Substitutions in a minibinder against a Bacteroidota shikimate kinase

The binder covered a patch of shikimate kinase from Bacteroidota made up of two helical stretches, the neighbouring strands and adjoining loops. Small and hydrophobic side chains lay there among charged and polar ones. No experimental measurements were used, and all structures and binding effects were computational predictions.

Target sequence: MFGSIPEFDMNKVYLVGLPASGKTTTAQWLAKRMAWQFFDLDASIEAETEMSITDYFGLHGEESFRMIEAECLRATKHLRNTVVGCGGGTAAFHGNMEWMKVNGLTIYLNTPLDVLVHRIAIEPALRPMFIGQPNPEIMTKLSKISEKRCVFHGLAKIIWNKSEPNELFYNAVSQLIAI

Starting binder, 63 residues: MRKFSPRFRRFFEEWARQLTGAERAEYIADKRSIENDPDLDPEDEDVRAELAIIDFFLAASAQ

This is the structural model for those sequences.
Amino acid sequence: MFGSIPEFDMNKVYLVGLPASGKTTTAQWLAKRMAWQFFDLDASIEAETEMSITDYFGLHGEESFRMIEAECLRATKHLRNTVVGCGGGTAAFHGNMEWMKVNGLTIYLNTPLDVLVHRIAIEPALRPMFIGQPNPEIMTKLSKISEKRCVFHGLAKIIWNKSEPNELFYNAVSQLIAI
Amino acid sequence: MRKFSPRFRRFFEEWARQLTGAERAEYIADKRSIENDPDLDPEDEDVRAELAIIDFFLAASAQ
């Protein structure tokens, strides 16, 4: 089994997952429990572009955004004792997932799709691609995105299938991050 | 190679200001390890970029 060999930087965690999977909240929760720092990849991209991701995407398109996302991700290489909350598509572009697997512990928050639909429906303004859409249309869009991204997210070292972190989640992380 | 904006650099400066003395010592040790590695070319662009990032963190953490 390949999991017995130290193959990643033990001073960093990368959380990936679909929109509304709880990456930011879980990253903050985990960082607090570990006495580590939280790093918001999307916030770093907005700092780099000096505009919101939504505005950047609209003005410059996805290809340009994914290039900047990959560059900002690579800038996290030398962060220590840090939990990085990634964007909803980060793992799927520019070899980012393979890169993250070398540079930290990768965790896929595989939140059930029905939970994602509910979360998006109660706060649609946070996710512009879903604004004004009823729950069945949100489900359809998420299912299509999930199908395209699962090959990348499934490469994560830890796959968490519950909607919320708990002591079992923390124990799984702490076993792999041990000094 | 695209250079990062001043606002992006300030984002990392604020992060670096939270480093503890022990964390600073780890970065200093990383820098020394790179500088003393006989297999690394000091003129290699990747080696120089890595050292520059560490120096940036150490300088920001001293403020």

The binder met this surface with an N-terminal loop and three helices. In each round a script made one or two substitutions in the incumbent, the best design so far, and the variant was compared with it.

Round 1. Arginine 7 to valine with tyrosine 27 to glycine on the binder: predicted binding went down against the incumbent, which was still the starting design. Arg7, in the first helix, had rested against the target's Ala47 and Glu50. Tyr27, in the second, had lain on the target's His78 and Arg80 and hydrogen bonded to their backbone. The variant could not be placed reliably on the target. Losing the ring and its hydroxyl was a plausible cause, but the two substitutions could not be judged separately. Neither was kept.

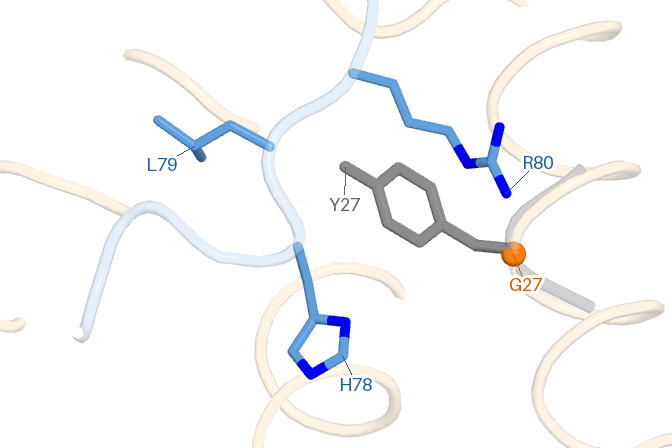
Tyrosine 27 to glycine near the target's His78, Leu79 and Arg80, with the variant laid onto the earlier pose, the old side chain in gray, the new residue in orange and target residues in blue. Only one of the repeated predictions is pictured each time, with dashes for its possible hydrogen bonds; a bond that most other predictions lack is treated as absent in the text.

Round 2. Against the incumbent, the glutamine 18 to asparagine variant was predicted to be a much stronger binder. Gln18, in the first helix, had packed against the target's Gln37 and hydrogen bonded to it. Asparagine, the same amide on a shorter stem, only grazed Gln37, and the binder's Tyr27 also stopped packing against the target's His78. These lost contacts did not explain the gain. The variant became the incumbent.

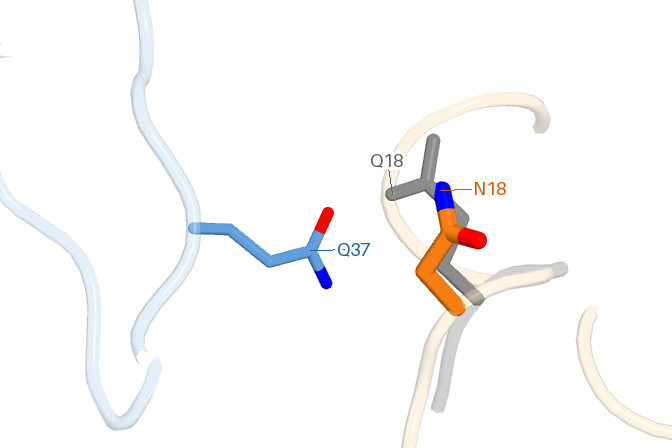
Glutamine 18 to asparagine beside the target's Gln37.

Round 3. With phenylalanine 4 changed to leucine, the binder was expected to hold the target far more loosely. Phe4, in the N-terminal loop, had lain across the target's Glu48, Glu71 and Ala75, and without it no dependable pose emerged. Leucine is also hydrophobic, so the result suggested that shape mattered: a branched side chain might not cover this spot as a flat ring did. Phe4 stayed.

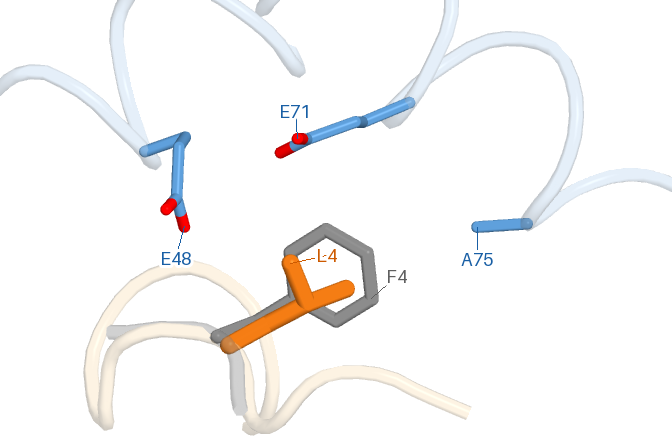
Phenylalanine 4 to leucine with the target's Glu48, Glu71 and Ala75.

Round 4. For phenylalanine 8 to leucine, the computed effect on binding was strongly unfavorable. From the first helix, Phe8 had bridged the target's two helical stretches, touching Ser44 and Glu48 on one and Cys72 and Ala75 on the other. Leu8 reached only Ser44. The binder's Phe4 also came off both target glutamates, and its Ser5 lost a hydrogen bond to the backbone of the target's Ala47. Leucine apparently underfilled the space and unsettled the nearby loop. It was discarded.

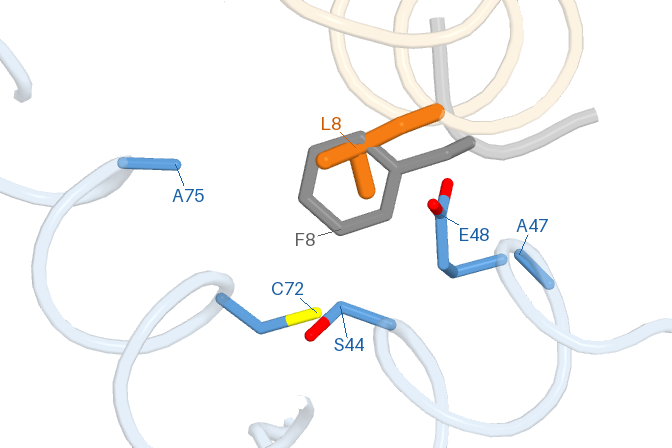
Phenylalanine 8 to leucine among the target's Ser44, Ala47, Glu48, Cys72 and Ala75.

Round 5. With the incumbent as the baseline, phenylalanine 8 to tyrosine plus aspartate 30 to alanine sharply lowered predicted affinity. The variant had no trustworthy placement. Tyrosine added a hydroxyl to the ring that had fitted between the target's helices, while alanine removed the carboxylate with which Asp30, in the second helix, had formed a salt bridge to the target's Arg80. Either could have done the damage, and both were dropped.

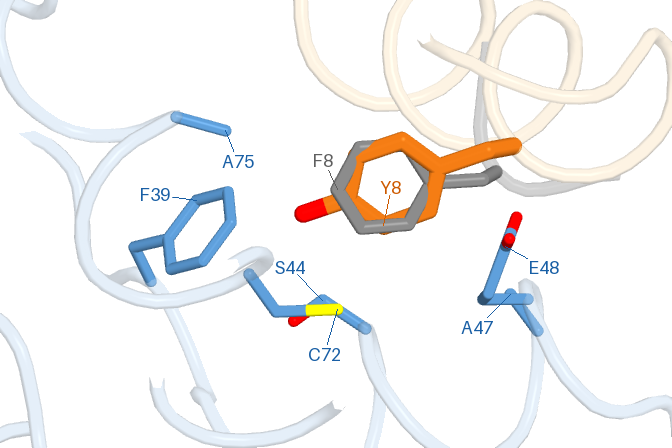
Phenylalanine 8 to tyrosine with the target's Phe39, Ser44, Ala47, Glu48, Cys72 and Ala75.

Round 6. Serine 5 to aspartate was tried, and modelled binding dropped steeply. Ser5, in the loop, had hydrogen bonded to the backbone of the target's Ala47 and, through both its own backbone and its side chain, to Glu48. Asp5 made none of these bonds and sat near the like charge of the target's Glu71. The binder appeared to shift: its Phe4 lost its contacts, its Arg7 formed a salt bridge with Glu71, and its Phe8 met the target's Ile68 and Glu71. The lost bonds were the likely cost, perhaps compounded by repulsion on this acidic surface. Ser5 was retained.

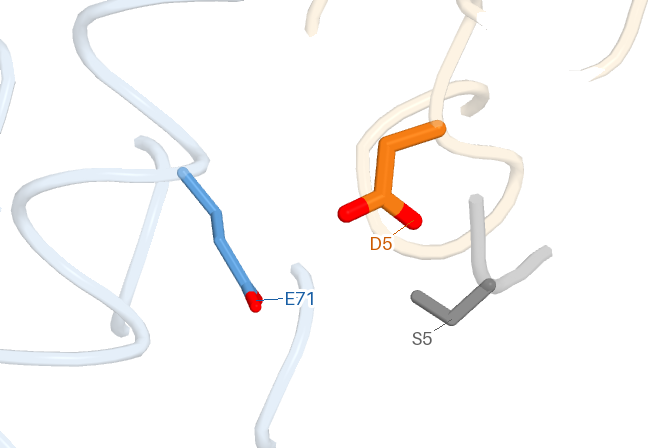
Serine 5 to aspartate near the target's Glu71, with the old binder laid onto the new pose.

Round 7. Tryptophan 15 to tyrosine on the binder: predicted binding was about level with the incumbent. By this stage Trp15, in the first helix, packed against the target's Gln37, Leu79 and Arg80, with a hydrogen bond to Thr82 and another from its own backbone to Gln37. Tyr15 preserved the Gln37 and Leu79 contacts and exchanged the rest for a hydrogen bond to the Arg80 backbone, while the binder's Phe57 left Leu79. One aromatic hydrogen bond donor seemed able to stand in for another. With nothing gained, Trp15 stayed.

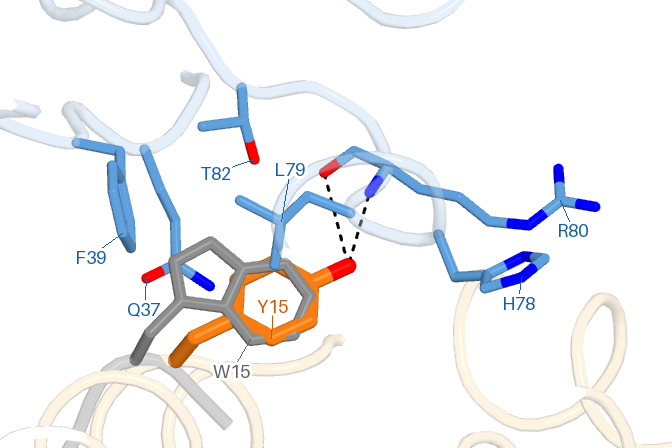
Tryptophan 15 to tyrosine with the target's Gln37, Phe39, His78, Leu79, Arg80 and Thr82.

Round 8. Compared with the incumbent, the phenylalanine 12 to histidine variant was computed to be the stronger binder. Phe12, in the first helix, had touched the target's Phe39, Ala75 and Leu79. The smaller, more polar ring of His12 touched only Phe39. The site evidently did not need the full hydrophobic bulk, though the contacts offered no reason for an improvement. His12 was carried forward alongside Asn18.

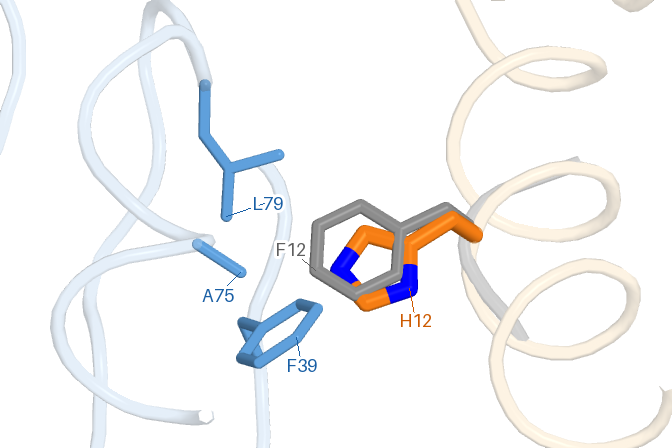
Phenylalanine 12 to histidine beside the target's Phe39, Ala75 and Leu79.

Round 9. With phenylalanine 4 changed to histidine, the binder was predicted to hold the target about as before. His4 gave up the target's Glu71 and Ala75 but stayed against Glu48 and added a hydrogen bond to it, and the binder's Ser5 picked up contact with the target's Glu50. Set beside the leucine result, this suggested that a flat ring suited the position, with a polar bond perhaps making up for reduced packing. The incumbent was unchanged.

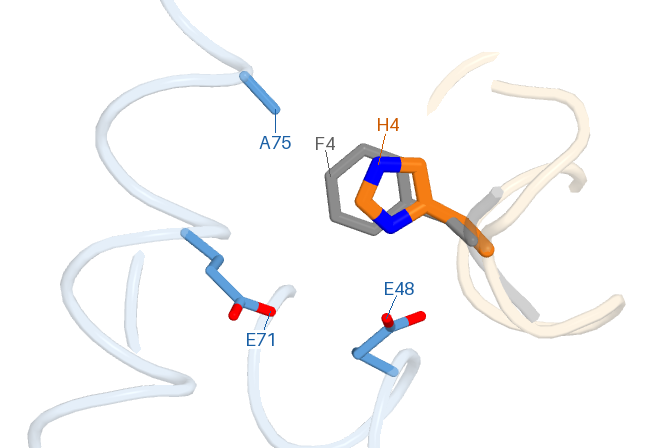
Phenylalanine 4 to histidine with the target's Glu48, Glu71 and Ala75.

Round 10. The predicted effect of serine 5 to alanine on binding was heavily unfavorable. Alanine removed only the hydroxyl from the residue that had tied the loop to the target's Ala47 and Glu48, yet the variant found no reliable pose. Since it added neither charge nor bulk, the simplest reading of this and the aspartate result was that the loop relied on the serine's hydrogen bonds. The substitution was rejected.

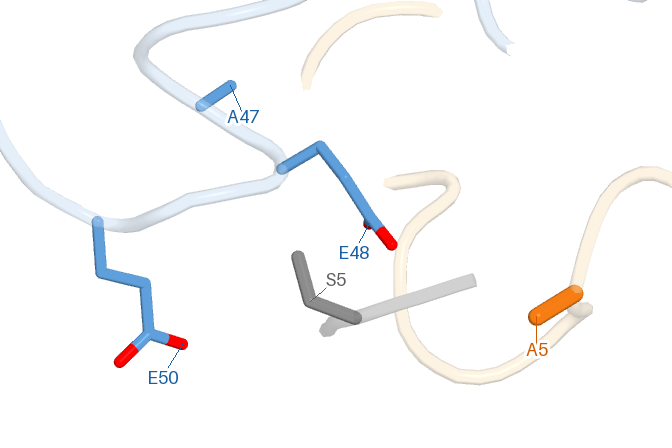
Serine 5 to alanine near the target's Ala47, Glu48 and Glu50, with the variant laid onto the earlier pose.

Round 11. Relative to the incumbent, isoleucine 53 to tryptophan together with phenylalanine 57 to tyrosine raised predicted affinity. Both positions lay in the third helix. Ile53 had touched only the target's His78, whereas the broader Trp53 also reached Ala75. Tyr57 rested on the target's His78 and Leu79, as Phe57 had. Elsewhere, the binder's His12 gained contact with Ala75 and its Trp15 with the target's Phe39. Fuller packing may have accounted for the gain, though neither substitution could be credited alone. Both entered the incumbent.

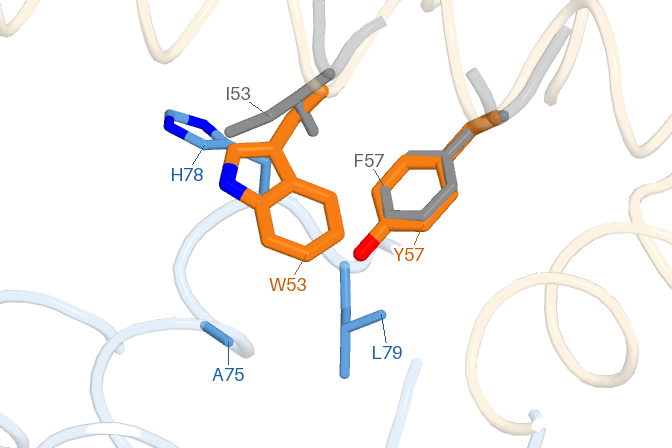
Isoleucine 53 to tryptophan and phenylalanine 57 to tyrosine against the target's Ala75, His78 and Leu79.

Round 12. Phenylalanine 8 to tryptophan was tried, and binding fell markedly in the model. Trp8 still touched the target's Glu48 and Ala75 but no longer Ser44 or Cys72. The binder's Phe11 came off the target's Ala47, and its Tyr27 lost the hydrogen bond to the backbone of the target's Arg80. With leucine apparently too small and tryptophan too large, the site seemed closely matched to phenylalanine, which stayed.

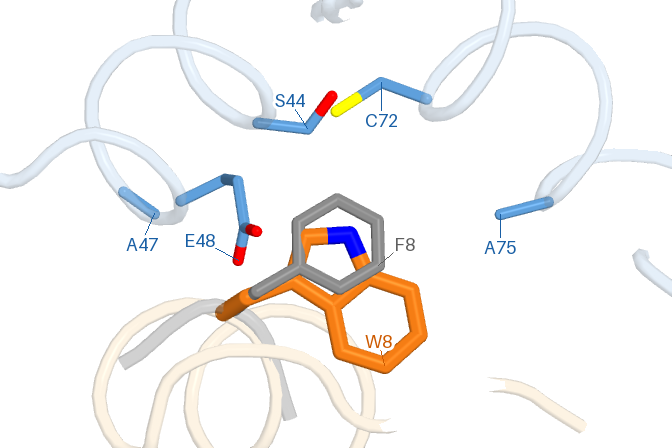
Phenylalanine 8 to tryptophan among the target's Ser44, Ala47, Glu48, Cys72 and Ala75.

Round 13. Phenylalanine 11 to arginine with tryptophan 15 to arginine on the binder: predicted binding was far below the incumbent's. Phe11 had covered the target's Phe39, Ala43, Ser44 and Ala47, while Trp15, a helical turn away, had spanned Gln37, Phe39, Leu79, Arg80 and Thr82. No credible pose remained. Two flexible, positively charged side chains were probably poor replacements for rings on this partly hydrophobic surface, although their separate effects were unknown. The pair was discarded.

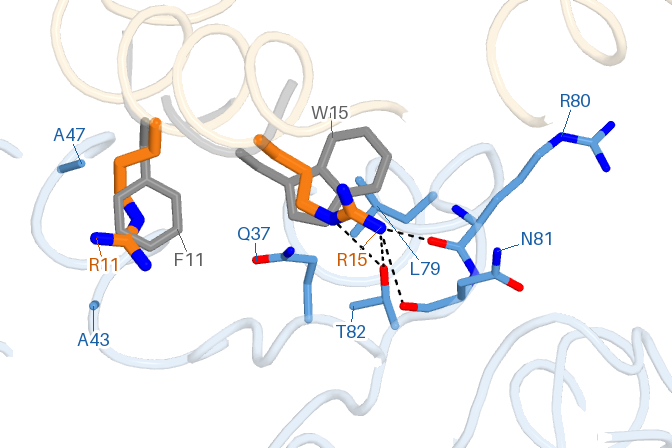
Phenylalanine 11 to arginine and tryptophan 15 to arginine with the target's Gln37, Ala43, Ala47, Leu79, Arg80, Asn81 and Thr82.

Round 14. Against the incumbent, the variant combining glutamate 23 to arginine and aspartate 30 to glycine was predicted to be a much weaker binder. Glu23, in the second helix, had packed against and hydrogen bonded to the target's Asn81. Arg23 bonded instead to the backbone of the target's Ala35 and Trp36, and Gly30 scarcely brushed Arg80, with the salt bridge gone. The binder's Trp15 and Glu26 gained contacts, but its Ser5 and His12 lost some. Removing two acids near Arg80 may have hurt, as may putting a flexible glycine in a helix. Neither substitution was kept.

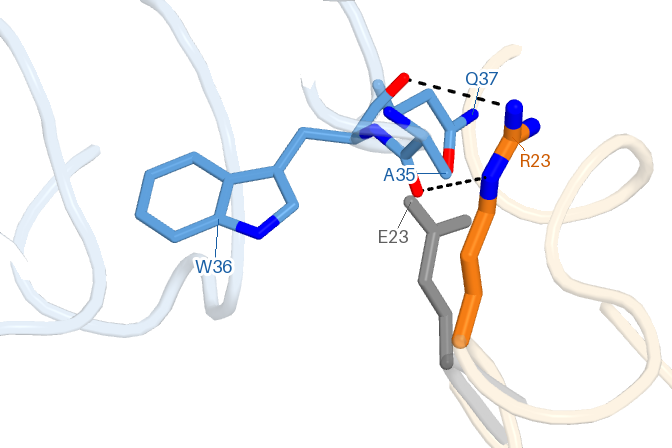
Glutamate 23 to arginine near the target's Ala35, Trp36 and Gln37, with the old binder laid onto the new pose.

Round 15. With asparagine 18 changed to lysine, the binder was expected to bind much as before. Asn18 by now packed against the target's Gln37, and Lys18 did the same. Because a long, charged side chain did as well as a short amide, the earlier gain over glutamine could not simply be put down to shortening. Asn18 remained.

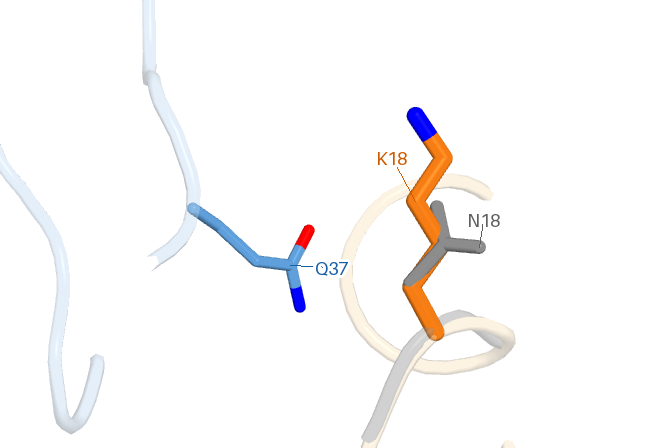
Asparagine 18 to lysine beside the target's Gln37.

Round 16. For aspartate 30 to glutamate, the computed effect on binding was essentially nil. Both acids formed a salt bridge with the target's Arg80, whose long, flexible side chain could presumably accommodate the extra methylene. The incumbent kept Asp30.

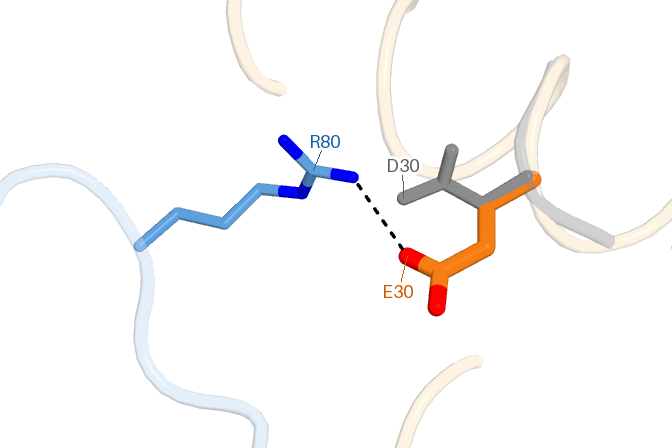
Aspartate 30 to glutamate with the target's Arg80.

Round 17. Taking the incumbent as the baseline, tyrosine 57 to asparagine greatly lowered predicted affinity. Asn57 hydrogen bonded to the target's His78 but gave up the ring's packing against His78 and Leu79, and the binder's Tyr27 lost its bond to the backbone of the target's Arg80. The new polar contact apparently could not replace the broad surface that phenylalanine or tyrosine had offered. Tyr57 stayed.

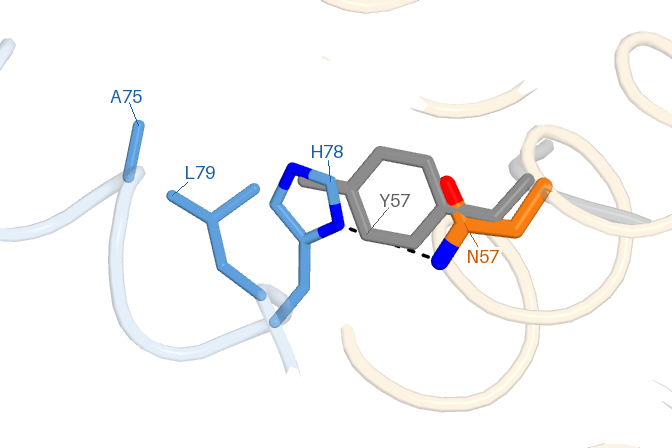
Tyrosine 57 to asparagine with the target's Ala75, His78 and Leu79.

The best design overall was the incumbent from round 11, carrying phenylalanine 12 to histidine, glutamine 18 to asparagine, isoleucine 53 to tryptophan and phenylalanine 57 to tyrosine. It was predicted to bind far better than the starting design, and its interface was modelled with confidence.

Final sequence: MRKFSPRFRRFHEEWARNLTGAERAEYIADKRSIENDPDLDPEDEDVRAELAWIDFYLAASAQ

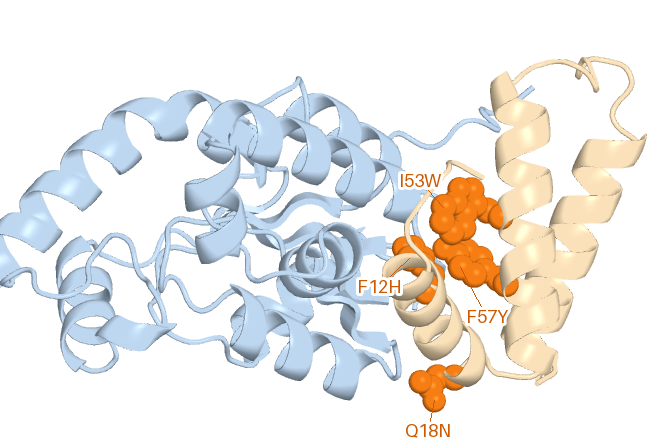
The whole final complex, with the target in pale blue, the binder in pale orange and the side chains that differ from the start as orange spheres.

On this target, the predictions favored a set of well-fitted rings bordered by polar contacts. The clearest needs were binder Phe8, between the target's Ser44, Glu48, Cys72 and Ala75, and binder Ser5, hydrogen bonding to the target's Ala47 and Glu48. They also favored a flat ring, phenylalanine or histidine, at binder position 4, and an aromatic at position 57 over the target's His78 and Leu79, best as tyrosine paired with Trp53. Binder position 15 accepted tryptophan or tyrosine. Histidine outdid phenylalanine at position 12, and asparagine or lysine was preferred to glutamine at 18, for reasons the contacts left unclear.

Around the target's Arg80 and Asn81, the favored design kept binder Glu23, Glu26, Tyr27 and an acid of either length at position 30, and it kept Arg7 and Phe11 over the target's Ala47. Support for these was less direct, since they were removed only in pairs of substitutions or, for Glu26, never. The changes to avoid, by these predictions, were resizing the ring at binder position 8, removing the hydroxyl at 5, replacing the ring at 4 with leucine or at 57 with a small amide, and putting arginines at both 11 and 15.